# Designing a minibinder against a cyanobacterial TPR domain protein

The target is a tetratricopeptide repeat (TPR) domain protein from Cyanophyceae, and the sequence used may be just one domain of it. The starting site is a largely helical surface that mixes nonpolar and polar side chains, where a 92-residue minibinder lays its first and fourth helices.

Target sequence: MFCLKIPVTCLSLIIATSTMYNVVISKVEASPIPTQQQTATNWLLKGKLKVKQQDYSGALSDFTQAIKIDPKNAEAYYQRGLIYVRYTQPQPLNSDGNIPGCEIVDKLRIVCPFALIDKVAEYKRKAITDFSQAIQLNPLYAAAYHQRGSIQEETEKKLVDFQVATELYQQQSLELLKTDQFAEVLSIWDIIDQLDIKTQSLSRLQVLQESQDLKNPINSSTVSPESCEQLEQQGRMALRNGDRNTALQKFKRLVSKCQGAKYQRRQATIEALEKIRN

Starting binder: MTLVELFAEIFEKRVKESLKSENIPPDKEIIAFIMGEDLPLSEEEKEIYRKIRDKVIDEFEKEFPELISDYSGFKSKMYKKIAEVVIKRLKK

The predicted pose of the binder on its target:
């Protein structure tokens, strides 16, 4: 339908790179013969865009369609699981005065997913099932372990999932260090920090449950936590600035002087920073 | 053991300790009232027990904010489930 005067260059480039306004009924986004995997990926992308628009009901439908087309798409299960987690939480009304996740069938009828009517426990089970399916399809899916751990009721199962997620994120950060992708490493380390806090809180809660004395456990660090955290943050800032040598210096001092799992992980970080890709 | 069950054990223990510090015996009926059951008490007694409950809740939110914020569902539902676990345990 484009009537551009230089049609060859405009048509080929615009179709290849553009999200044209007729995309819903157009073949602009799709190749002439899309594969099953590529078609499911298109639905997955559409669902993610609807999440950004807070259209959770539409996103749920798109992720379900992606799964229907390709039942081996681990990310589609993960993303649908996230929608079910959202449904376990209090929802503000949208601008139409309706609960988010309801579909408008026509101007006079509104249909809500059965899961919005069900109790929180039903949505929790669906989320756990989808995260578990994502993990079965991709056992290295750190985010799926993280999310399953968060919503899991059993504390031992939570701890196991958090531990696996932490190990997988740590491994991902080491690979990214080898290719100088420091911004992504820092983003991963922020996630590991959150996992560490949750794990430590669960462990503290278990100690309190077992203890007759409700005092907090003593800190195992022999050096001031502020001094150690300053070295950690200086190393992170050096990475943010691309200063590999300063980062190495700070992390070597950190590992030599500081205790705790967070700081001792920097031993592998040092090794990765010192290695040239073999 | 679920996260709610773990909190419930600590909740009950801290309630008992607070009652002892107020020279109040930690009787099952008093603990059950603190968890939301009815008991014929004066308003002065009820206020003391409500303060004990609220203190423990405030401690949990200060000490474990990340676990409470991650709890699926409403925070008030978590404390209601904690109360249910404690009451069920008391009635064994």
């Amino acid at each position: 339908m484009f009537c551009l005067k230089i049609p060859v260059t405009c048509l080929s480039l615009i179709i290849a790179t553009s999200t044209m306004y007729n995309v819903v009924i157009s073949k602009v986004e799709a190749s002439p013969i899309p594969t099953q995997q590529q078609t499911a990926t298109n639905w997955l992308l559409k669902g993610k865009l609807k999440v950004k628009q807070q259209d959770y009901s539409g996103a749920l439908s798109d992720f379900t369609q992606a799964i229907k087309i390709d039942p081996k798409n681990a990310e589609a299960y993960y993303q649908r699981g996230l929608i079910y987690v959202r449904y376990t939480q209090p929802q503000p009304l949208n601008s139409d005065g309706n609960i988010p996740g309801c579909e408008i069938v026509d101007k006079l009828r509104i249909v809500c997913p059965f899961a919005l009517i069900d109790k929180v426990a039903e949505y929790k089970r669906k989320a756990i099932t989808d995260f578990s399916q994502a993990i079965q399809l991709n056992p290295l899916y750190a985010a799926a372990y993280h999310q399953r751990g968060s919503i899991q009721e059993e504390t031992e199962k939570k701890l196991v999932d958090f531990q696996v997620a932490t190990e997988l994120y740590q491994q991902q950060s080491l690979e990214l260090l080898k290719t100088d992708q420091f911004a992504e490493v820092l983003s991963i380390w922020d996630i590991i920090d959150q996992l560490d806090i949750k794990t430590q809180s669960l462990s503290r809660l278990q100690v309190l449950q077992e203890s007759q004395d409700l005092k907090n456990p003593i800190n195992s660090s022999t050096v001031s936590p502020e001094s150690c955290e300053q070295l950690e943050q200086q190393g992170r800032m050096a990475l943010r600035n691309g200063d590999r040598n300063t980062a190495l210096q700070k992390f070597k001092r950190l590992v030599s002087k500081c205790q705790g799992a967070k700081y001792q992980r920097r031993q592998a970080t040092i090794e990765a920073l010192e290695k040239i890709r073999n | 053991m679920t996260l709610v069950e773990l909190f419930a054990e600590i909740f009950e223990k801290r309630v008992k300790e607070s009652l002892k510090s107020e020279n109040i015996p930690p009787d099952k009926e008093i603990i059950a009232f603190i968890m939301g059951e009815d008991l014929p008490l004066s308003e002065e007694e009820k206020e003391i027990y409500r303060k004990i409950r609220d203190k423990v809740i405030d401690e949990f939110e200060k000490e474990f904010p990340e676990l409470i914020s991650d709890y699926s569902g409403f925070k008030s539902k978590m404390y209601k489930k904690i109360a249910e676990v404690v009451i069920k345990r008391l009635k064994k």

All the structures and binding effects here come from computation, with nothing measured at the bench. Mutations are always in the binder, and each candidate is built from and compared with the best design so far.

## The first helix and the loops around the fourth

If F7K were made, binding would be predicted to suffer badly. The binder's Phe7, in the first helix, rests against target Leu205, while the lysine variant cannot be placed reliably on the target. The likely trouble is that a flexible, charged side chain replaces an aromatic ring on a nonpolar spot, where nothing obvious compensates for burying a charge.

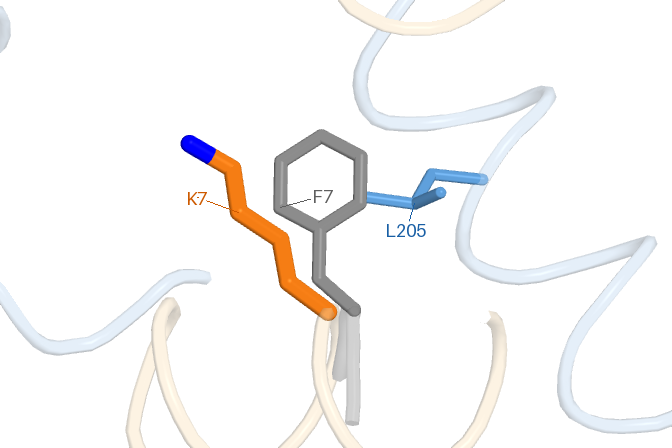
F7K laid onto the earlier pose near target Leu205, with the old side chain gray, the new one orange and target residues blue. Here and below, any dashes link polar atoms that lie close in one sampled model; the description keeps to bonds found in a majority of the models.

K13F/F64L/F74V gives a much worse binder, by prediction. Originally, binder Lys13 hydrogen bonds to the backbone of target Gln209 and touches Leu214. Of the binder's loop residues, Phe64 lies across target Ser201, Arg204, Leu205 and Leu208, and Phe74 meets Pro90. The candidate has no dependable bound structure. It gives up a hydrogen bond donor and shrinks both aromatics at once, so no single mutation can be blamed.

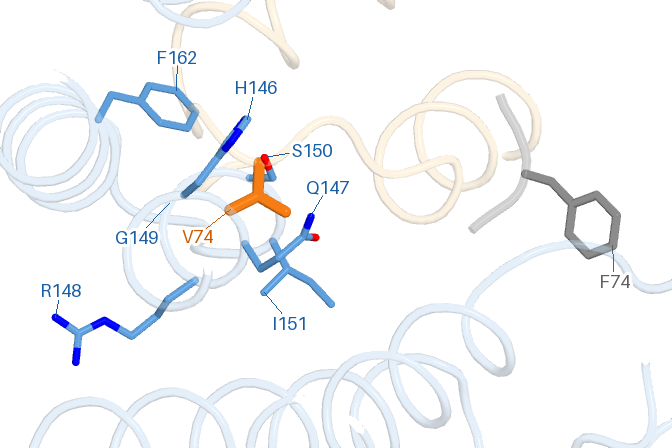
F74V laid onto the earlier pose, with target His146 through Ile151 and Phe162.

Candidate T2I/L3V/E17S is expected to bind far more loosely than the best design so far. At the binder's N-terminus, Thr2 sits against target Glu153, and Leu3 makes a backbone-to-backbone hydrogen bond with that same residue. Binder Glu17, further along the helix, only grazes target Leu214. The model cannot settle on a complex after the changes, and the old contacts don't reveal why.

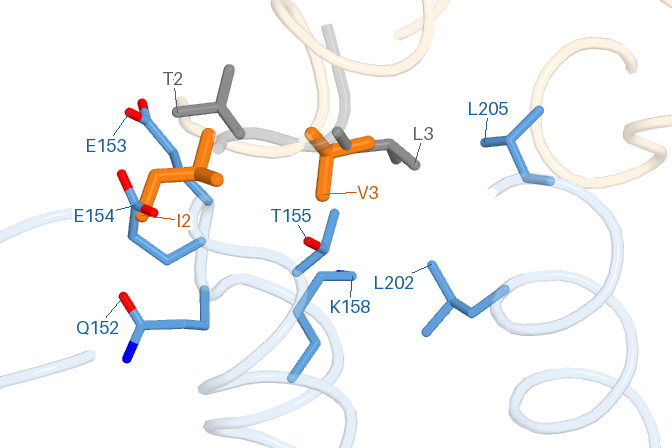
L3V and T2I laid onto the earlier pose, with target Glu153, Glu154, Thr155 and Lys158.

L3V alone is predicted to leave the binder about as able to bind as before, so it is not kept. Val3 retains the hydrogen bond to target Glu153, as one might expect for a bond that uses only the main chain, and adds contact with Lys158. Binder Glu66 also gains a salt bridge to target Arg204, without a net benefit. The previous loss therefore probably involves T2I, E17S or the combination.

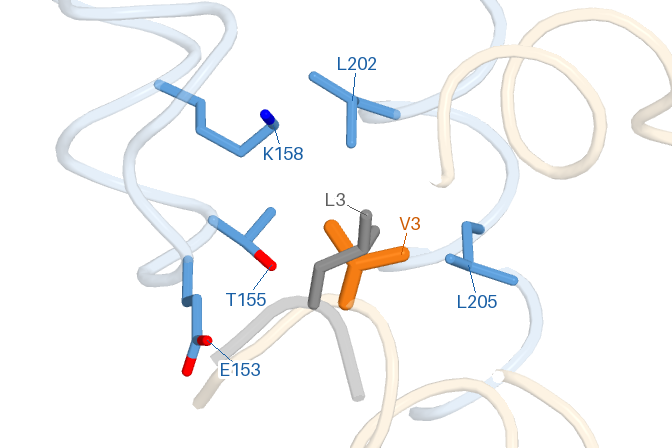
L3V with target Glu153, Thr155, Lys158, Leu202 and Leu205.

With E9G/F74M, predicted binding deteriorates sharply. Binder Glu9 had been lying against target Gln209 and hydrogen bonding to it, with binder Phe74 on target Pro90, and now no reliable placement emerges. Glycine removes the bonding side chain and tends to destabilize helices, while methionine lacks the flat ring that sits well on proline. Either could matter.

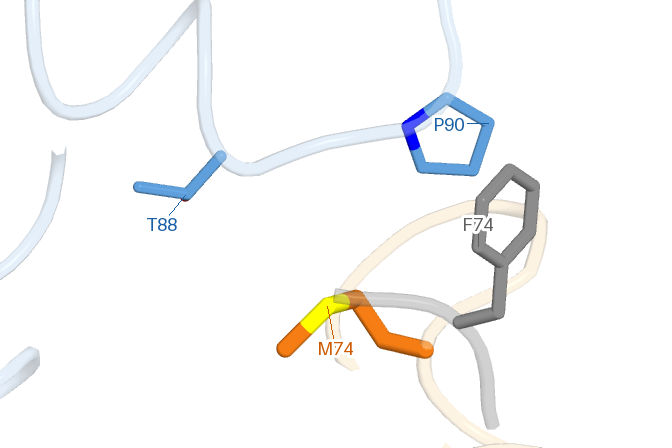
F74M laid onto the earlier pose, with target Thr88 and Pro90.

Against the target, L6M/E9N performs far worse in the model than the best design so far. Binder Leu6 nestles among target Thr155, Leu205, Gln206 and Gln209, but the variant yields no trustworthy complex. Methionine is more flexible than leucine, and asparagine may be too short to reach Gln209 as Glu9 does. Both candidates that alter Glu9 fare badly, though each carries another mutation.

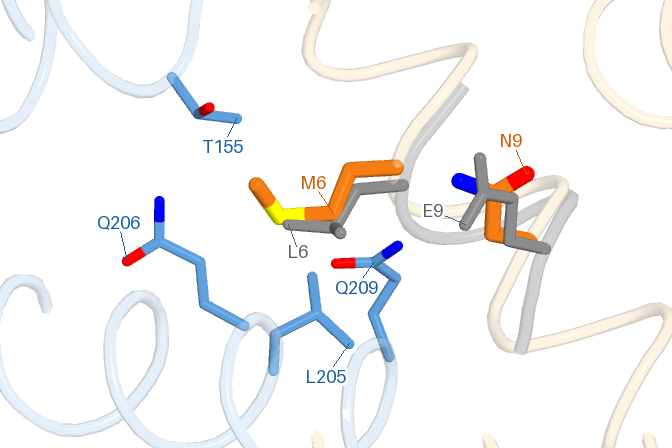
L6M and E9N laid onto the earlier pose, with target Thr155, Leu205, Gln206 and Gln209.

## The fourth helix and the surface around target Leu208

If S69A were made, binding would be expected to improve, and this candidate becomes the best design so far. Position 69 is in the binder's fourth helix and has no lasting contact with the target as either serine or alanine, so contacts don't explain the gain. Alanine favors helices more than serine does, and it may steady the segment carrying the binder's interface residues Glu66, Leu67 and Asp70.

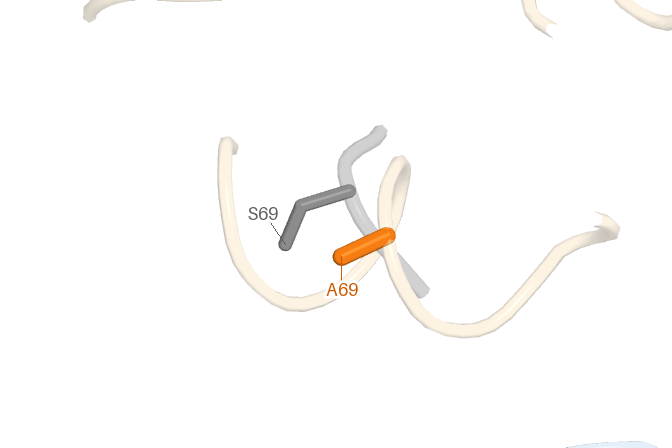
S69A, with no target residue close enough to be drawn.

K13F, on top of S69A, makes for a worse predicted binder. The ring reaches target Lys215, but it cannot replace the lysine's hydrogen bond to the Gln209 backbone. Other contacts shuffle: binder Arg14 picks up target Pro217 and binder Glu63 bonds to the Ile218 backbone, while Leu6 trades target Gln206 for Thr155 and Asp70 leaves target Ser150. The donor at position 13 seems worth more than the added nonpolar surface.

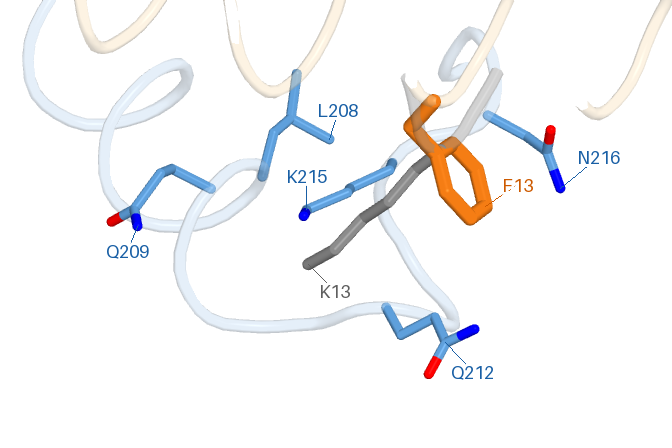
K13F with target Leu208, Gln209, Gln212, Lys215 and Asn216.

Candidate I10V/I87L is computed to bind more tightly, and both mutations join S69A. Val10 touches the same target residues as Ile10 did, namely Leu205, Leu208 and Gln209. Position 87, in the binder's fifth helix, has no persistent target contact before or after. Elsewhere, binder Met1 gains target Gln209, Phe64 gains Arg204, and Gly73 makes a backbone hydrogen bond with Thr88, although Leu67 loses Lys198. The smaller valine may let the helix seat differently, but its effect cannot be separated from that of I87L.

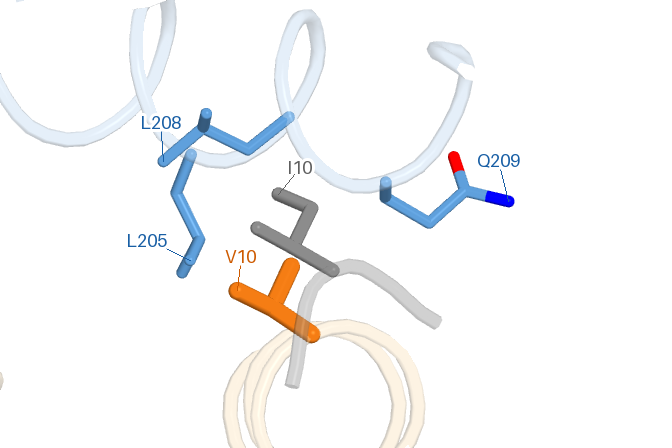
I10V with target Leu205, Leu208 and Gln209.

The V10K/E17Q variant is predicted to be far less able to bind. Binder Val10 had been covering target Leu205, Leu208 and Gln209, whereas Glu17 only skimmed Leu214 and Lys215. No credible complex remains. Lysine is the stronger suspect, since it puts a charge against the leucines much as F7K did, but E17Q is not tested alone.

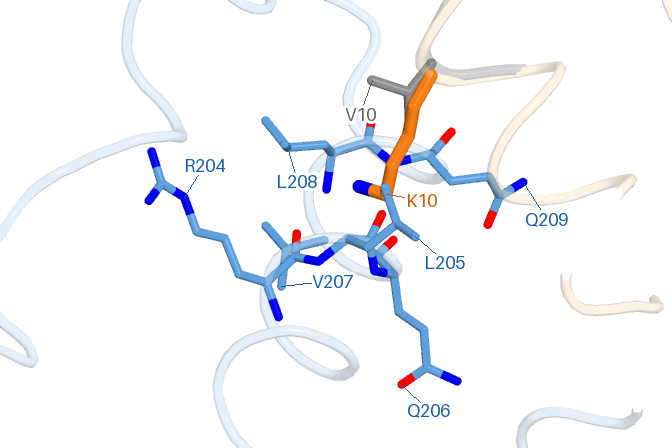
V10K laid onto the earlier pose, with target Arg204 through Gln209.

With L6V/F64L, modelled binding falls off steeply. Binder Leu6 and Phe64 both contact target Leu205, with Leu6 extending toward Thr155 and Gln209, and Phe64 toward Ser201, Arg204 and Leu208. Their replacements leave the bound arrangement uncertain. Both are still hydrophobic but smaller, which suggests that size and shape matter at one or both positions.

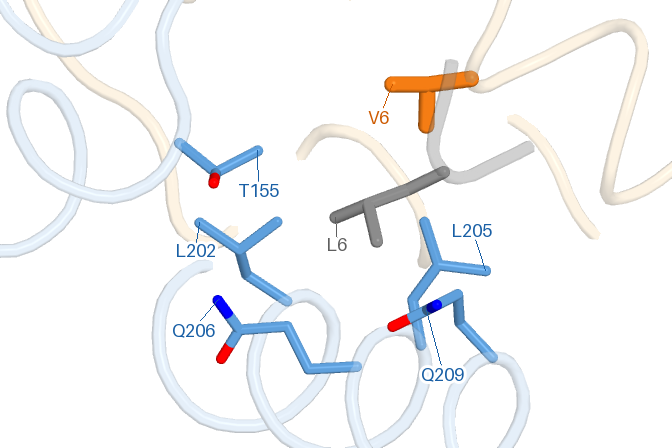
L6V laid onto the earlier pose, with target Thr155, Leu202, Leu205, Gln206 and Gln209.

## The patches around target Leu108 and Leu214

Against the target, Y79F is predicted to perform worse than the best design so far. Tyr79, in the binder's fifth helix, just brushes target Lys107 and Leu108, and without the hydroxyl the ring settles against Leu108. That looks like a good local match, and binder Glu66 and Leu67 also gain target Lys198. However, the Met1, Phe64 and Gly73 contacts that arrived with I10V/I87L disappear, which may outweigh those gains.

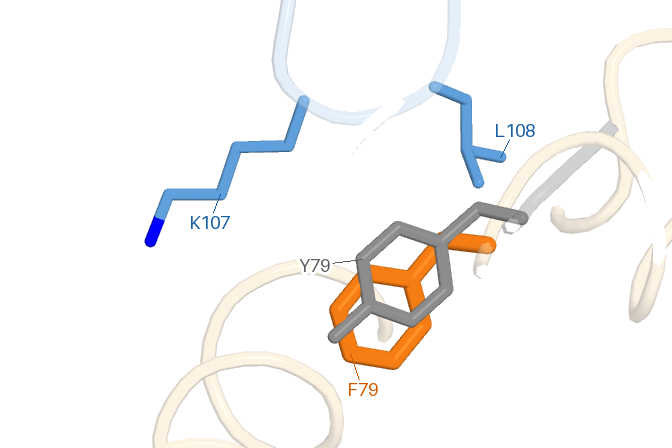
Y79F with target Lys107 and Leu108.

If R14F were made, predicted binding would be essentially untouched, so Arg14 stays. Either side chain at this first-helix position leans on target Leu214. Binder Glu63 gains a salt bridge to target Arg204 and Leu67 regains Lys198, while Phe64 loses Ser201 and Leu208. These shifts may cancel, and the position seems to accept quite different chemistry.

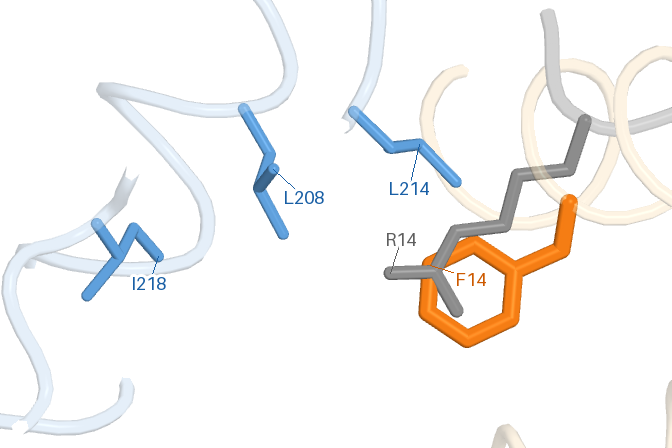
R14F with target Leu208, Leu214 and Ile218.

S76K gives a weaker binder, according to the prediction. Ser76, in the binder's fifth helix, sits against target Ile110, whereas the lysine makes only glancing contact with Leu108, Arg109 and Ile110. A long positive side chain is plausibly a poor fit for a nonpolar patch next to an arginine. Binder Met1 also loses target Gln209, Lys13 loses Leu214, and Gly73 loses its bond to Thr88.

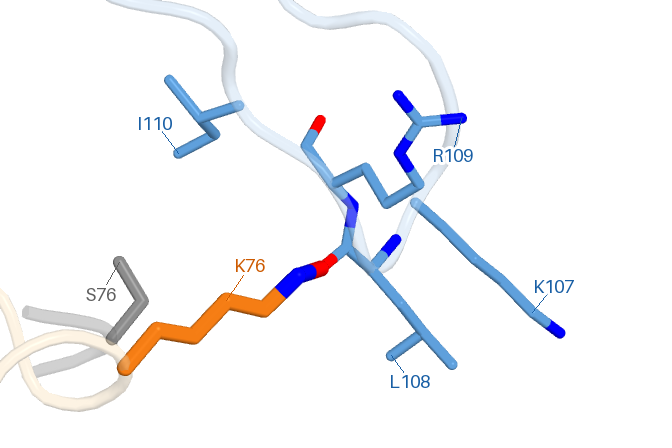
S76K with target Lys107, Leu108, Arg109 and Ile110.

Candidate S76H/K77L/Y79F is expected to bind more tightly than the best design so far, and all three mutations are kept. Binder His76 extends the serine's Ile110 contact to target Ile104 and Lys107. Binder Lys77 had rested on target Ile117, while Leu77 lightly touches Ile110, Ile117 and Val120. Phe79 again meets target Leu108, and the binder's Lys13 contact with Leu214 and Gly73 bond with Thr88 are lost.

A compact, mostly neutral ring probably suits this patch better than lysine does, and K77L removes a charge near nonpolar residues. Since Y79F is unfavorable alone, the gain presumably needs S76H, K77L or both, but neither is isolated.

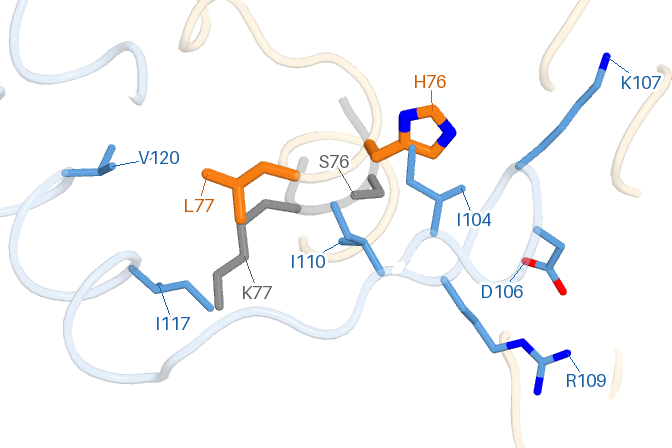
S76H and K77L with target Ile104, Asp106, Lys107, Arg109, Ile110, Ile117 and Val120.

## The whole interface

The best design overall is I10V/S69A/S76H/K77L/Y79F/I87L. It is predicted to bind far better than the starting design, and its interface is modelled with confidence.

Final binder: MTLVELFAEVFEKRVKESLKSENIPPDKEIIAFIMGEDLPLSEEEKEIYRKIRDKVIDEFEKEFPELIADYSGFKHLMFKKIAEVVLKRLKK

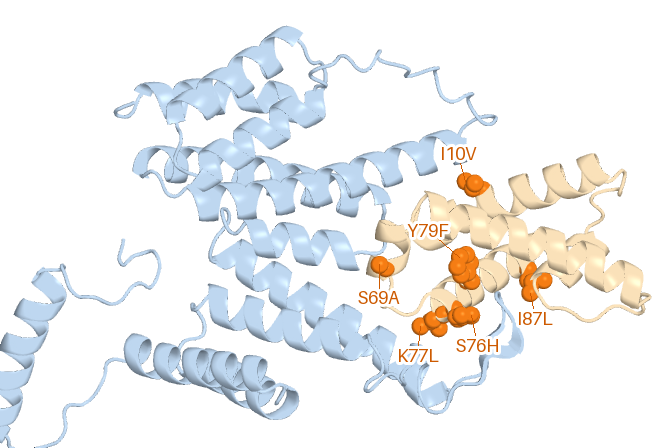
The whole final complex, with the target pale blue, the binder pale orange and side chains that differ from the start as orange spheres.

The predictions favor nonpolar coverage of target Leu205 and Leu208, supplied by binder Leu6, Phe7, Val10 and Phe64, with Leu67 alongside on Leu202. Around this core they favor hydrogen bonding side chains: Glu9 for target Gln209, and Lys13 for the backbone of Leu208, Gln209 and Ser211. The binder's N-terminal main chain bonds to target Glu153 through Thr155, and binder Asp70 pairs with target Lys198.

A second patch, around target Ile104, Leu108 and Ile110, takes rings and nonpolar groups, including binder Phe11, Ile57, Phe74, His76 and Phe79. At its edge, binder Arg53 and Asp58 form salt bridges with target Asp106 and Lys107, although Arg53 also lies near the like charge of Arg109. Away from the contacts, the predictions favor alanine at binder position 69, while positions 3 and 14 tolerate the substitutions tried singly.

The changes to avoid are lysine at binder position 7 or 76, phenylalanine at 13, and Y79F without its neighboring mutations. Lysine at 10 and replacements of Leu6, Glu9, Phe64 or Phe74 also look risky, though that evidence comes only from combined mutations.